Side-chain replacements in a nanobody against an HPt domain protein

The target is an HPt domain-containing protein from Planctomycetaceae: MQPVRSEYASDPDYEELIADFVAVMPERISELELVLGQRAHDELKRKAHQLKGAGGGYGFPELSLLAAQVESACRENRTDDILELTAELISYLRRISV

The starting binder is a nanobody (VHH): EVQLVESGGGTVQPGGSLRLSCEVSGTITRIIGLGWDRQAPGKQRELVATINSLGQANYADSVKGRFAISRDKDKNTVYLEMNNLKPEDTAVYYCDVIDNDLADGWIRLSWGQGTQVTVSS

Modelled complex:
């Protein structure tokens, strides 16, 4: 499993922001799993929307792309896609590093 | 592979009660969620109730206040208490599990063969 670093990893102005973001990823993963376990797709949509917005700001554009796919699947009630895409999003979040 | 065995279905009069049970066994790494779906003849399969790893439940609007989901973590068993049953609750009820394969973080939904619930006069 190859770690994913921020596009801003070399910018000292972003050092603390990136570290804080990475530090909360275990909690964000747990939240996604809990919501998926309830199959609470409206809540999953909201959490994916938040991650989509955060991806670009913290220098993780692939996060924004994956989160957008989860959000879209939830909005369209594509049940099989929701499970697969959320698994992909969680796998990506586990790779995020400083 | 995962095995799910539903039990507790049957025929009851309107206003009656039933308790469904589902025993989950086989190769399971970590359960993210357990639940019950149902499918009436000519209708789409619909979510009835779910319970996640923290015991937080979610219910379809049509069953809120009448159905209660619970879990016995020691036995990997999930229950659905169904009260004040109505003819529109008539369906095959399927137990399901979402599990996480720790090896690659793979998430999978599996379900059982179903148990018939019939509510009729």

The site comprises the target's helical residues Glu33, Leu34, Leu36, Gly37, Gln38, Leu83, Ala87, Ile90 and Arg94, plus Arg39 in a loop. Numbering is sequential along each chain, not an antibody scheme. All structures and binding effects here are predicted, and none is measured.

Initially, the binder's CDR1 loop meets target Glu33, CDR2 lies against target Leu34, Gly37 and Gln38, and CDR3 reaches the hydrophobic patch around target Leu83. Binder Asp37 and Asp96 form salt bridges with target Arg39. Replacements are always in the binder, and each variant is built on and compared with the reference, the best design so far.

Q: A variant changes arginine 30 to asparagine, leucine 34 to methionine, alanine 57 to threonine and leucine 109 to glutamate. Arg30 pairs with target Glu33, binder Leu34 has no steady contact, Ala57's backbone hydrogen-bonds to target Gln38, and Leu109 rests on target Leu83. Hypothetically, would binding be worse or better?

A: Neither, as modelled, so the reference stays. The salt bridge disappears, while Thr57 and Glu109 keep their predecessors' contacts. Losing Arg30 may cost little because it also sits near the like-charged target Arg94.

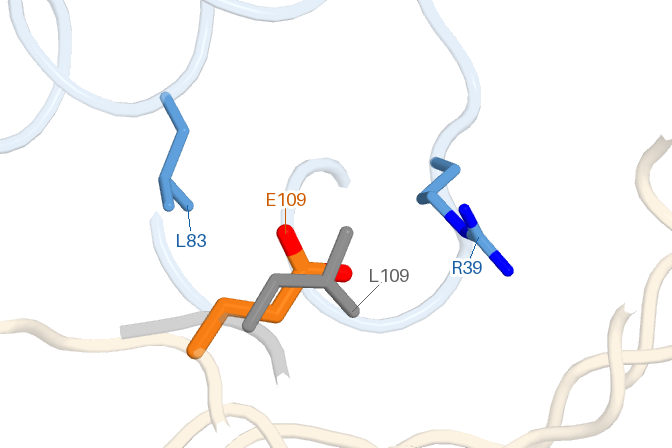
Leucine 109 to glutamate near target Arg39 and Leu83, with the old side chain gray, the new one orange and target residues blue. Throughout, dashed lines are the polar contacts of just the one model drawn; only those that persist from model to model count as bonds in the text.

Q: Arginine 30 to asparagine and alanine 57 to threonine now accompany isoleucine 98 to arginine and asparagine 100 to tyrosine. In CDR3, Ile98 grazes target Leu36, Gly37, Arg39 and Leu83, and Asn100 hydrogen-bonds to target Glu33. Keep, cut, or indifferent?

A: Cut; predicted binding worsens sharply, and no reliable pose emerges. The first two replacements were tolerated earlier, so suspicion falls on the CDR3 pair. Arg98 would put positive charge beside target Arg39.

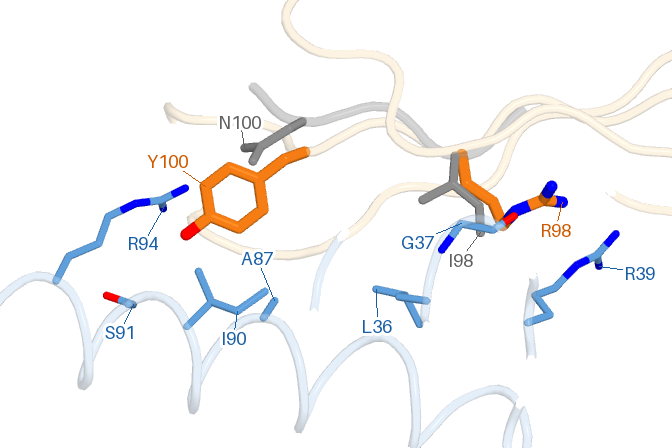
Isoleucine 98 to arginine and asparagine 100 to tyrosine, overlaid on the reference pose near target Leu36, Arg39 and Ile90.

Q: Consider glycine 35 to tyrosine, asparagine 52 to tryptophan, glutamine 56 to serine and isoleucine 107 to tryptophan. Gly35 brushes target Arg39, Asn52 hydrogen-bonds to target Leu34's backbone, Gln56 leans on target Gln38, and Ile107 covers target Leu36, Ala87 and Ile90. How is the thermodynamic favourability of binding affected?

A: It is predicted to drop steeply, leaving the binder's placement uncertain. Three new aromatic side chains may overcrowd the interface, though none can be blamed individually.

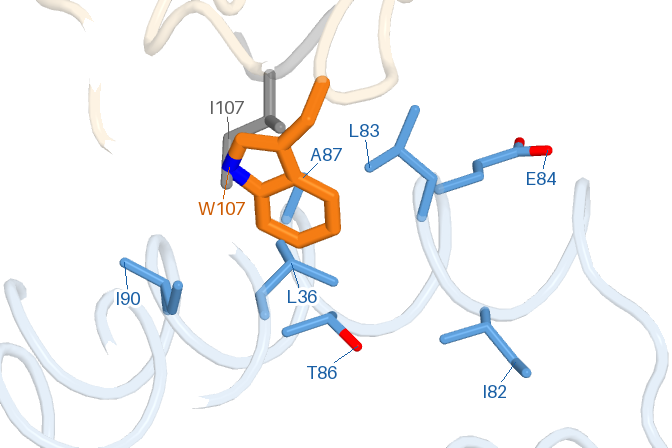
Isoleucine 107 to tryptophan, overlaid on the reference pose near target Leu36, Leu83, Ala87 and Ile90.

Q: Thr50 in CDR2 hydrogen-bonds to target Gln38's backbone and sits against Gln38 and Arg39. Does the binder bind better with threonine 50 to glutamine?

A: No, far worse by prediction, with no dependable pose. Glutamine can also hydrogen-bond, so its extra length in a snug space is the likelier problem.

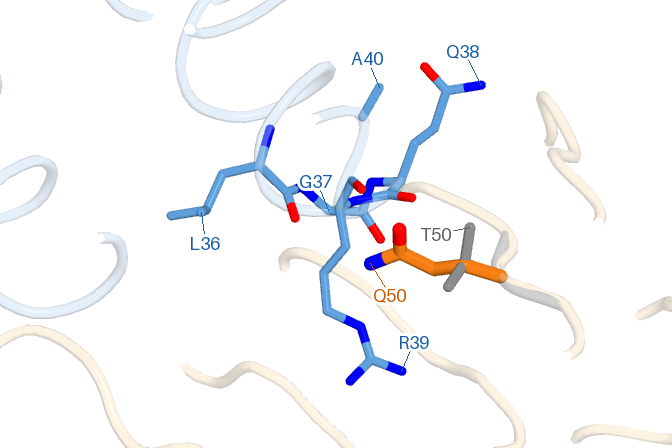
Threonine 50 to glutamine, overlaid on the reference pose near target Gln38 and Arg39.

Q: Arginine 30 to asparagine, alanine 57 to threonine and isoleucine 98 to arginine return, with arginine 108 to serine. The first three positions face the target as before; Arg108 has no steady contact. What does this do to the interaction?

A: It loosens the modelled interaction greatly, and the pose becomes unreliable. Arg98 is common to this variant and the earlier one resembling it, making repulsion from target Arg39 plausible but unproven.

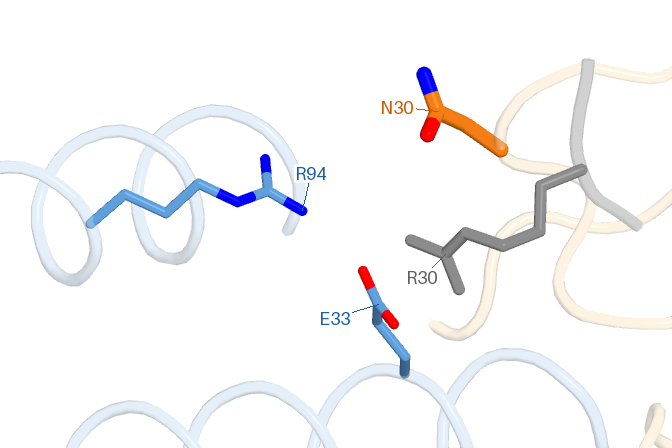
Arginine 30 to asparagine, overlaid on the reference pose near target Glu33 and Arg94.

Q: Take glycine 33 to aspartate, serine 53 to methionine, leucine 54 to glycine and leucine 109 to glycine. Gly33 skims target Gly37, Ser53 skims target Leu34, and the leucines rest on target Leu34 and Leu83 respectively. Can this be regarded as beneficial for engaging the target?

A: No, it is predicted to be highly detrimental, and no clear pose results. The glycines remove packing surface, while Asp33 may force a charge against the target's backbone.

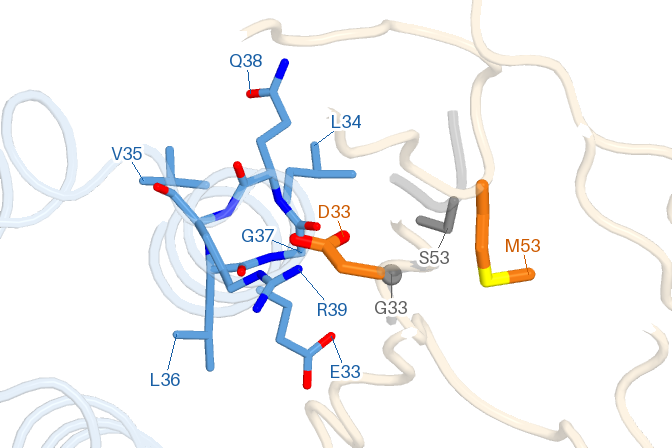
Serine 53 to methionine and glycine 33 to aspartate, overlaid on the reference pose near target Leu34 and Gly37.

Q: Ile98 lightly touches target Leu36, Gly37, Arg39 and Leu83. Would isoleucine 98 to leucine make binding worse or better?

A: Neither, in the prediction, and it is not adopted. Leu98 settles against target Leu36 and Leu83, but binder Asp37 loses its salt bridge to target Arg39 and binder Asn58 its packing on target Gln38. Gains and losses apparently cancel.

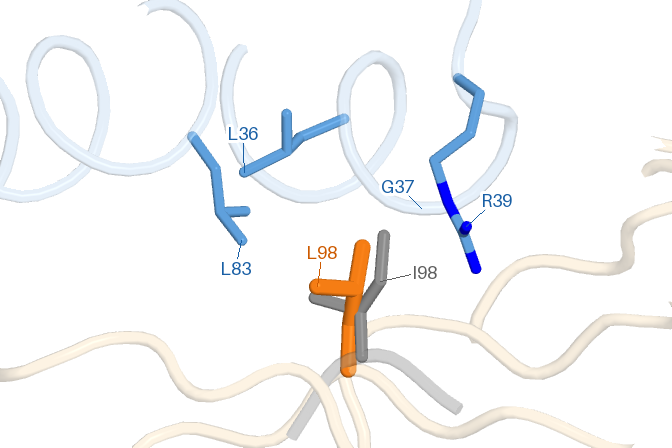
Isoleucine 98 to leucine near target Leu36, Gly37, Arg39 and Leu83.

Q: Gly35 in CDR1 just reaches target Arg39. Give me a call on glycine 35 to aspartate: keep, cut, or indifferent?

A: Cut; computed binding is much worse, without a trustworthy pose. An acid near arginine looks attractive, but binder Asp37 and Asp96 already serve that charge. There may be little room for a side chain here, which would also fit the earlier Tyr35 variant.

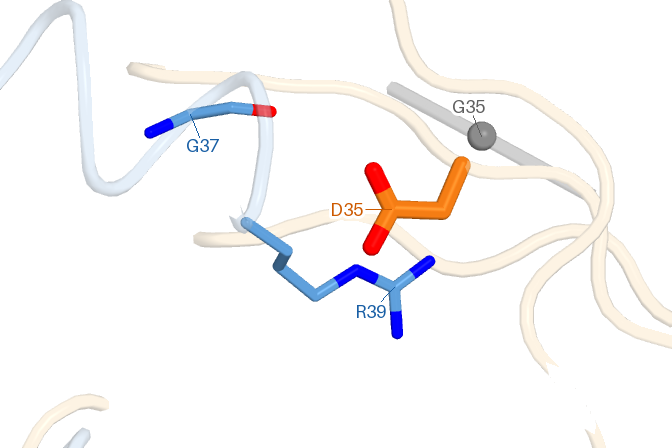
Glycine 35 to aspartate, overlaid on the reference pose near target Gly37 and Arg39.

Q: A variant combines glycine 33 to glutamine, leucine 34 to serine, serine 53 to alanine and glycine 105 to tryptophan. Gly33, Ser53 and Gly105 graze target Gly37, Leu34 and Arg94 respectively; binder Leu34 has no steady contact. How is the favourability of binding affected?

A: It falls a long way in the model, which finds no convincing pose. Enlarging two glycines could cause crowding, and Ser34 could weaken the nanobody's core.

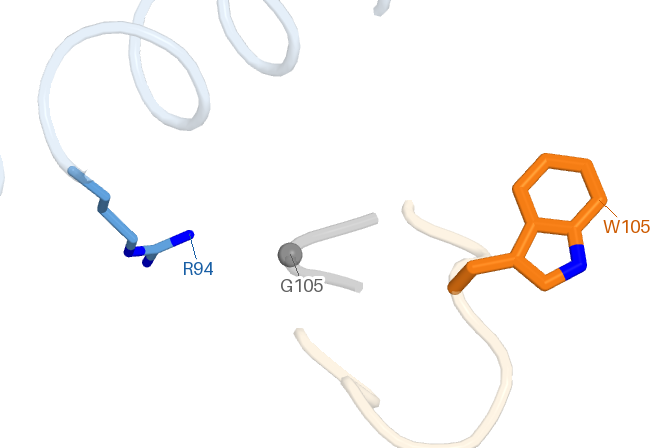
Glycine 105 to tryptophan, overlaid on the reference pose near target Arg94.

Q: Trp106 in CDR3 makes no steady contact with the target. Does the binder bind better with tryptophan 106 to lysine?

A: Yes, predicted binding is better, and this becomes the reference. Lys106 makes no steady contact either, so the contacts leave the gain unexplained.

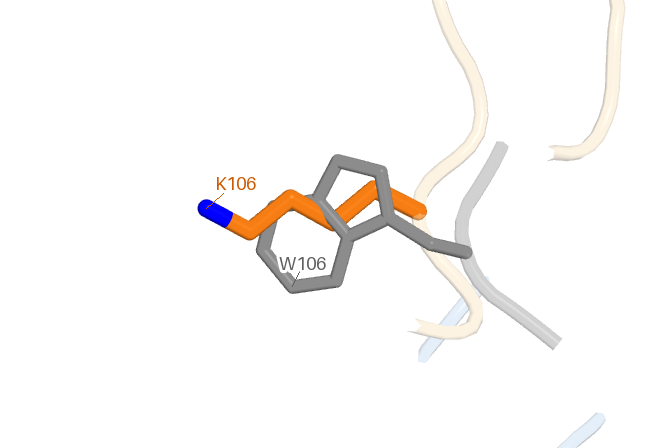
Tryptophan 106 to lysine, with no target residue close enough to draw.

Q: In the new reference, Asn100 only brushes target Glu33. Say what asparagine 100 to tyrosine does to the interaction.

A: It tightens the modelled interaction and is carried forward. Tyr100 packs against target Glu33 and Ile90, and binder Ile32 gains contact with target Leu36. The ring probably spans a gap that asparagine cannot. This also points further toward Arg98 as the trouble in the earlier Tyr100 variant.

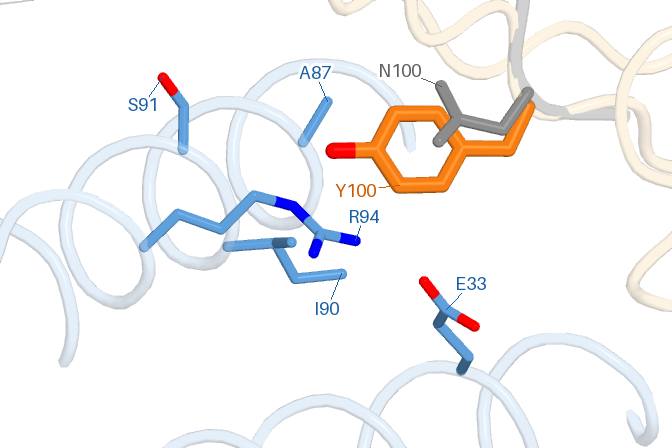
Asparagine 100 to tyrosine near target Glu33, Ile90 and Arg94.

Q: Consider serine 53 to glycine, alanine 57 to valine, asparagine 58 to glutamate and isoleucine 98 to valine. Ser53 skims target Leu34, Ala57 and Asn58 hydrogen-bond to target Gln38, and Ile98 now rests on target Arg39. Is this beneficial for engagement?

A: No, it is predicted to be detrimental. Gly53 and Val98 keep similar contacts, but both hydrogen bonds vanish and binder Tyr100 stops packing on target Glu33. The weaker hold on Gln38 is a likely cause.

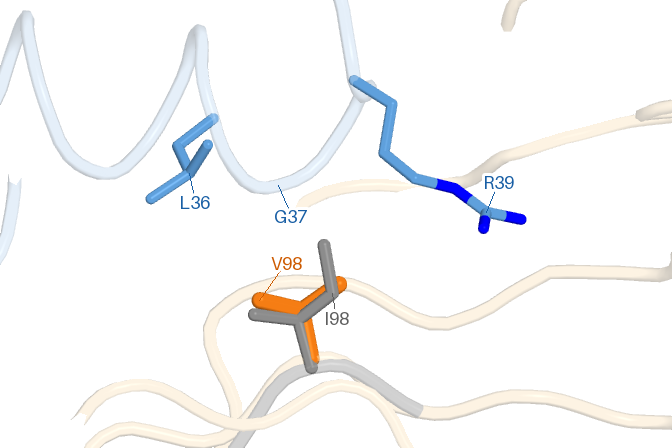
Isoleucine 98 to valine near target Leu36, Gly37 and Arg39.

Q: Take glycine 33 to serine, threonine 50 to leucine, asparagine 52 to glutamate and serine 53 to glutamine. Thr50 and Asn52 hydrogen-bond to the backbones of target Gln38 and Leu34, while Gly33 and Ser53 graze target Gly37 and Leu34. Would binding be worse or better?

A: Much worse, as computed. Ser33 gains a hydrogen bond to target Gly37's backbone, and Gln53 makes only glancing contacts. Leu50 and Glu52 still pack but lose their hydrogen bonds, and binder Gln56 and Ala57 lose backbone bonds to target Gln38. Longer side chains probably displace CDR2, and charged glutamate cannot donate to a carbonyl as asparagine can.

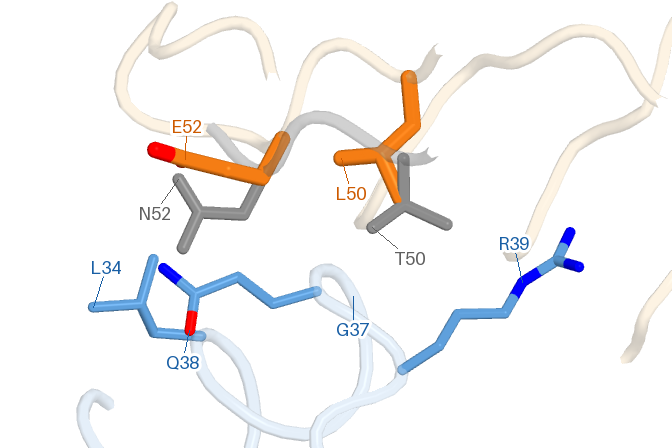
Asparagine 52 to glutamate and threonine 50 to leucine near target Leu34, Gly37, Gln38 and Arg39.

Q: A variant has arginine 30 to histidine, isoleucine 32 to arginine, asparagine 52 to arginine and serine 53 to glutamine. Arg30 pairs with target Glu33, Ile32 lies on target Glu33 and Leu36, and Asn52 and Ser53 meet target Leu34. Keep, cut, or indifferent?

A: Cut; predicted binding deteriorates badly, and the pose is uncertain. Long, charged arginines may fit poorly where compact residues lie close against the helix.

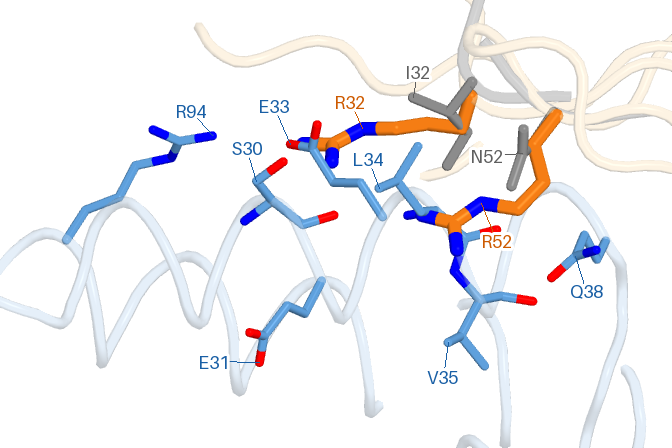
Asparagine 52 to arginine and isoleucine 32 to arginine, overlaid on the reference pose near target Glu33, Leu34 and Gln38.

Q: Consider isoleucine 32 to lysine, aspartate 96 to tryptophan, leucine 102 to aspartate and glycine 105 to tryptophan. Ile32 lies on target Glu33 and Leu36, Asp96 pairs with target Arg39, and Leu102 and Gly105 brush target Arg94 and Ala87 respectively. How is the favourability of binding affected?

A: It is expected to fall sharply, with no credible pose. Removing a partner of Arg39 and adding charge near target Leu36 are both plausible causes.

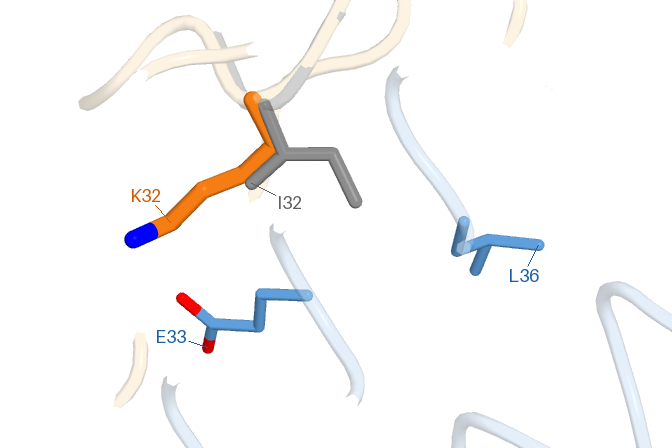
Isoleucine 32 to lysine, overlaid on the reference pose near target Glu33 and Leu36.

Q: Take isoleucine 32 to leucine, leucine 54 to glutamate, arginine 108 to threonine and leucine 109 to glutamine. Ile32 lies on target Glu33 and Leu36, Leu54 rests on target Leu34, Arg108 has no steady contact, and Leu109 now grazes target Arg39 and Leu83. Does the binder bind better?

A: Yes, better by prediction, and all four enter the reference. Leu32 keeps only the Glu33 contact, Glu54 and Gln109 retain their predecessors' contacts, and Thr108 brushes target Leu83. Binder Leu47 stops packing on target Arg39. These shifts do not explain the gain, and no single replacement can take credit.

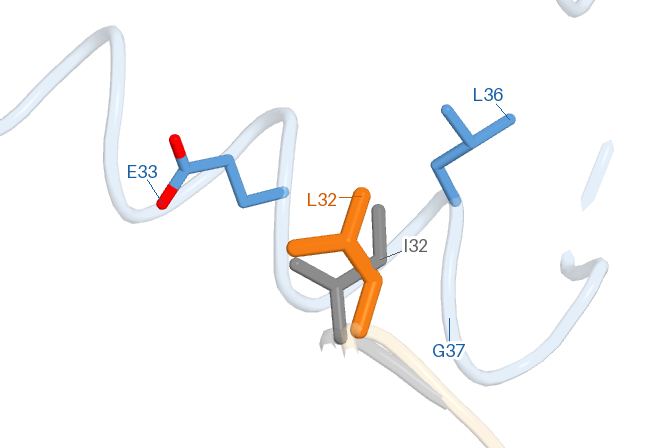
Isoleucine 32 to leucine near target Glu33, Leu36 and Gly37.

Q: Thr50 still hydrogen-bonds to target Gln38's backbone and packs against Gln38 and Arg39. Say what threonine 50 to valine does to the interaction.

A: Nothing notable; the predicted interaction holds and the reference stays. Val50 loses the hydrogen bond but keeps the packing, and binder Leu47 regains target Arg39. Valine nearly matches threonine's shape, so, given the glutamine and leucine variants, size appears to matter more here than the hydroxyl.

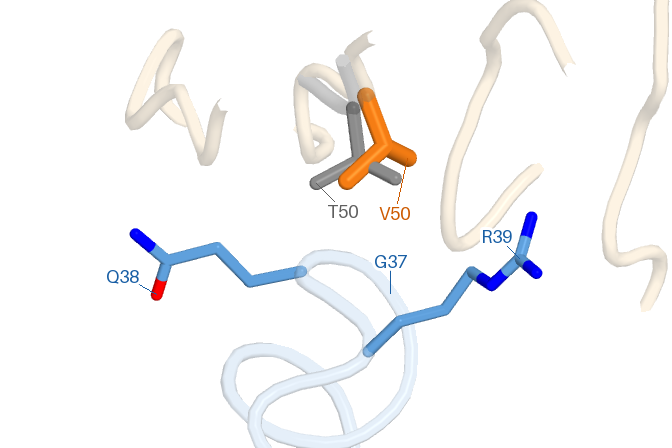
Threonine 50 to valine near target Gly37, Gln38 and Arg39.

The best design carries Leu32, Glu54, Tyr100, Lys106, Thr108 and Gln109. It is predicted to bind far better than the start, and its interface is modelled with confidence: EVQLVESGGGTVQPGGSLRLSCEVSGTITRILGLGWDRQAPGKQRELVATINSEGQANYADSVKGRFAISRDKDKNTVYLEMNNLKPEDTAVYYCDVIDYDLADGKITQSWGQGTQVTVSS

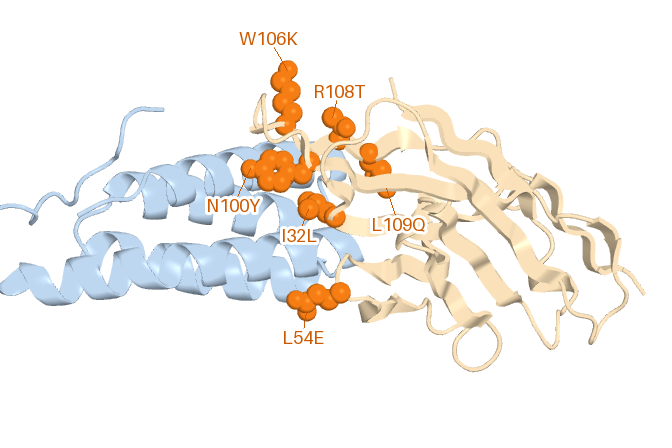
The final complex, with the target pale blue, the binder pale orange and side chains that differ from the start as orange spheres.

The predictions favor a close CDR2 fit around target Leu34, Gly37 and Gln38: a small branched residue at binder position 50, asparagine at 52, and intact hydrogen bonds from 57 and 58. The best design keeps Asp37 and Asp96 paired with target Arg39. Its Tyr100 and Ile107 cover the target's Leu36, Leu83, Ala87 and Ile90 patch, with aliphatic residues at binder positions 32 and 98. Binder positions 54 and 109 accept polar side chains, and lysine is preferred to tryptophan at 106.

The clearest things to avoid, by these predictions, are glutamine at binder position 50 and aspartate at 35. Arginine at 98, positive charge at 32, larger residues at 52, and replacing binder Gly33 or Gly105 also look unfavourable, though that evidence comes only from combined replacements.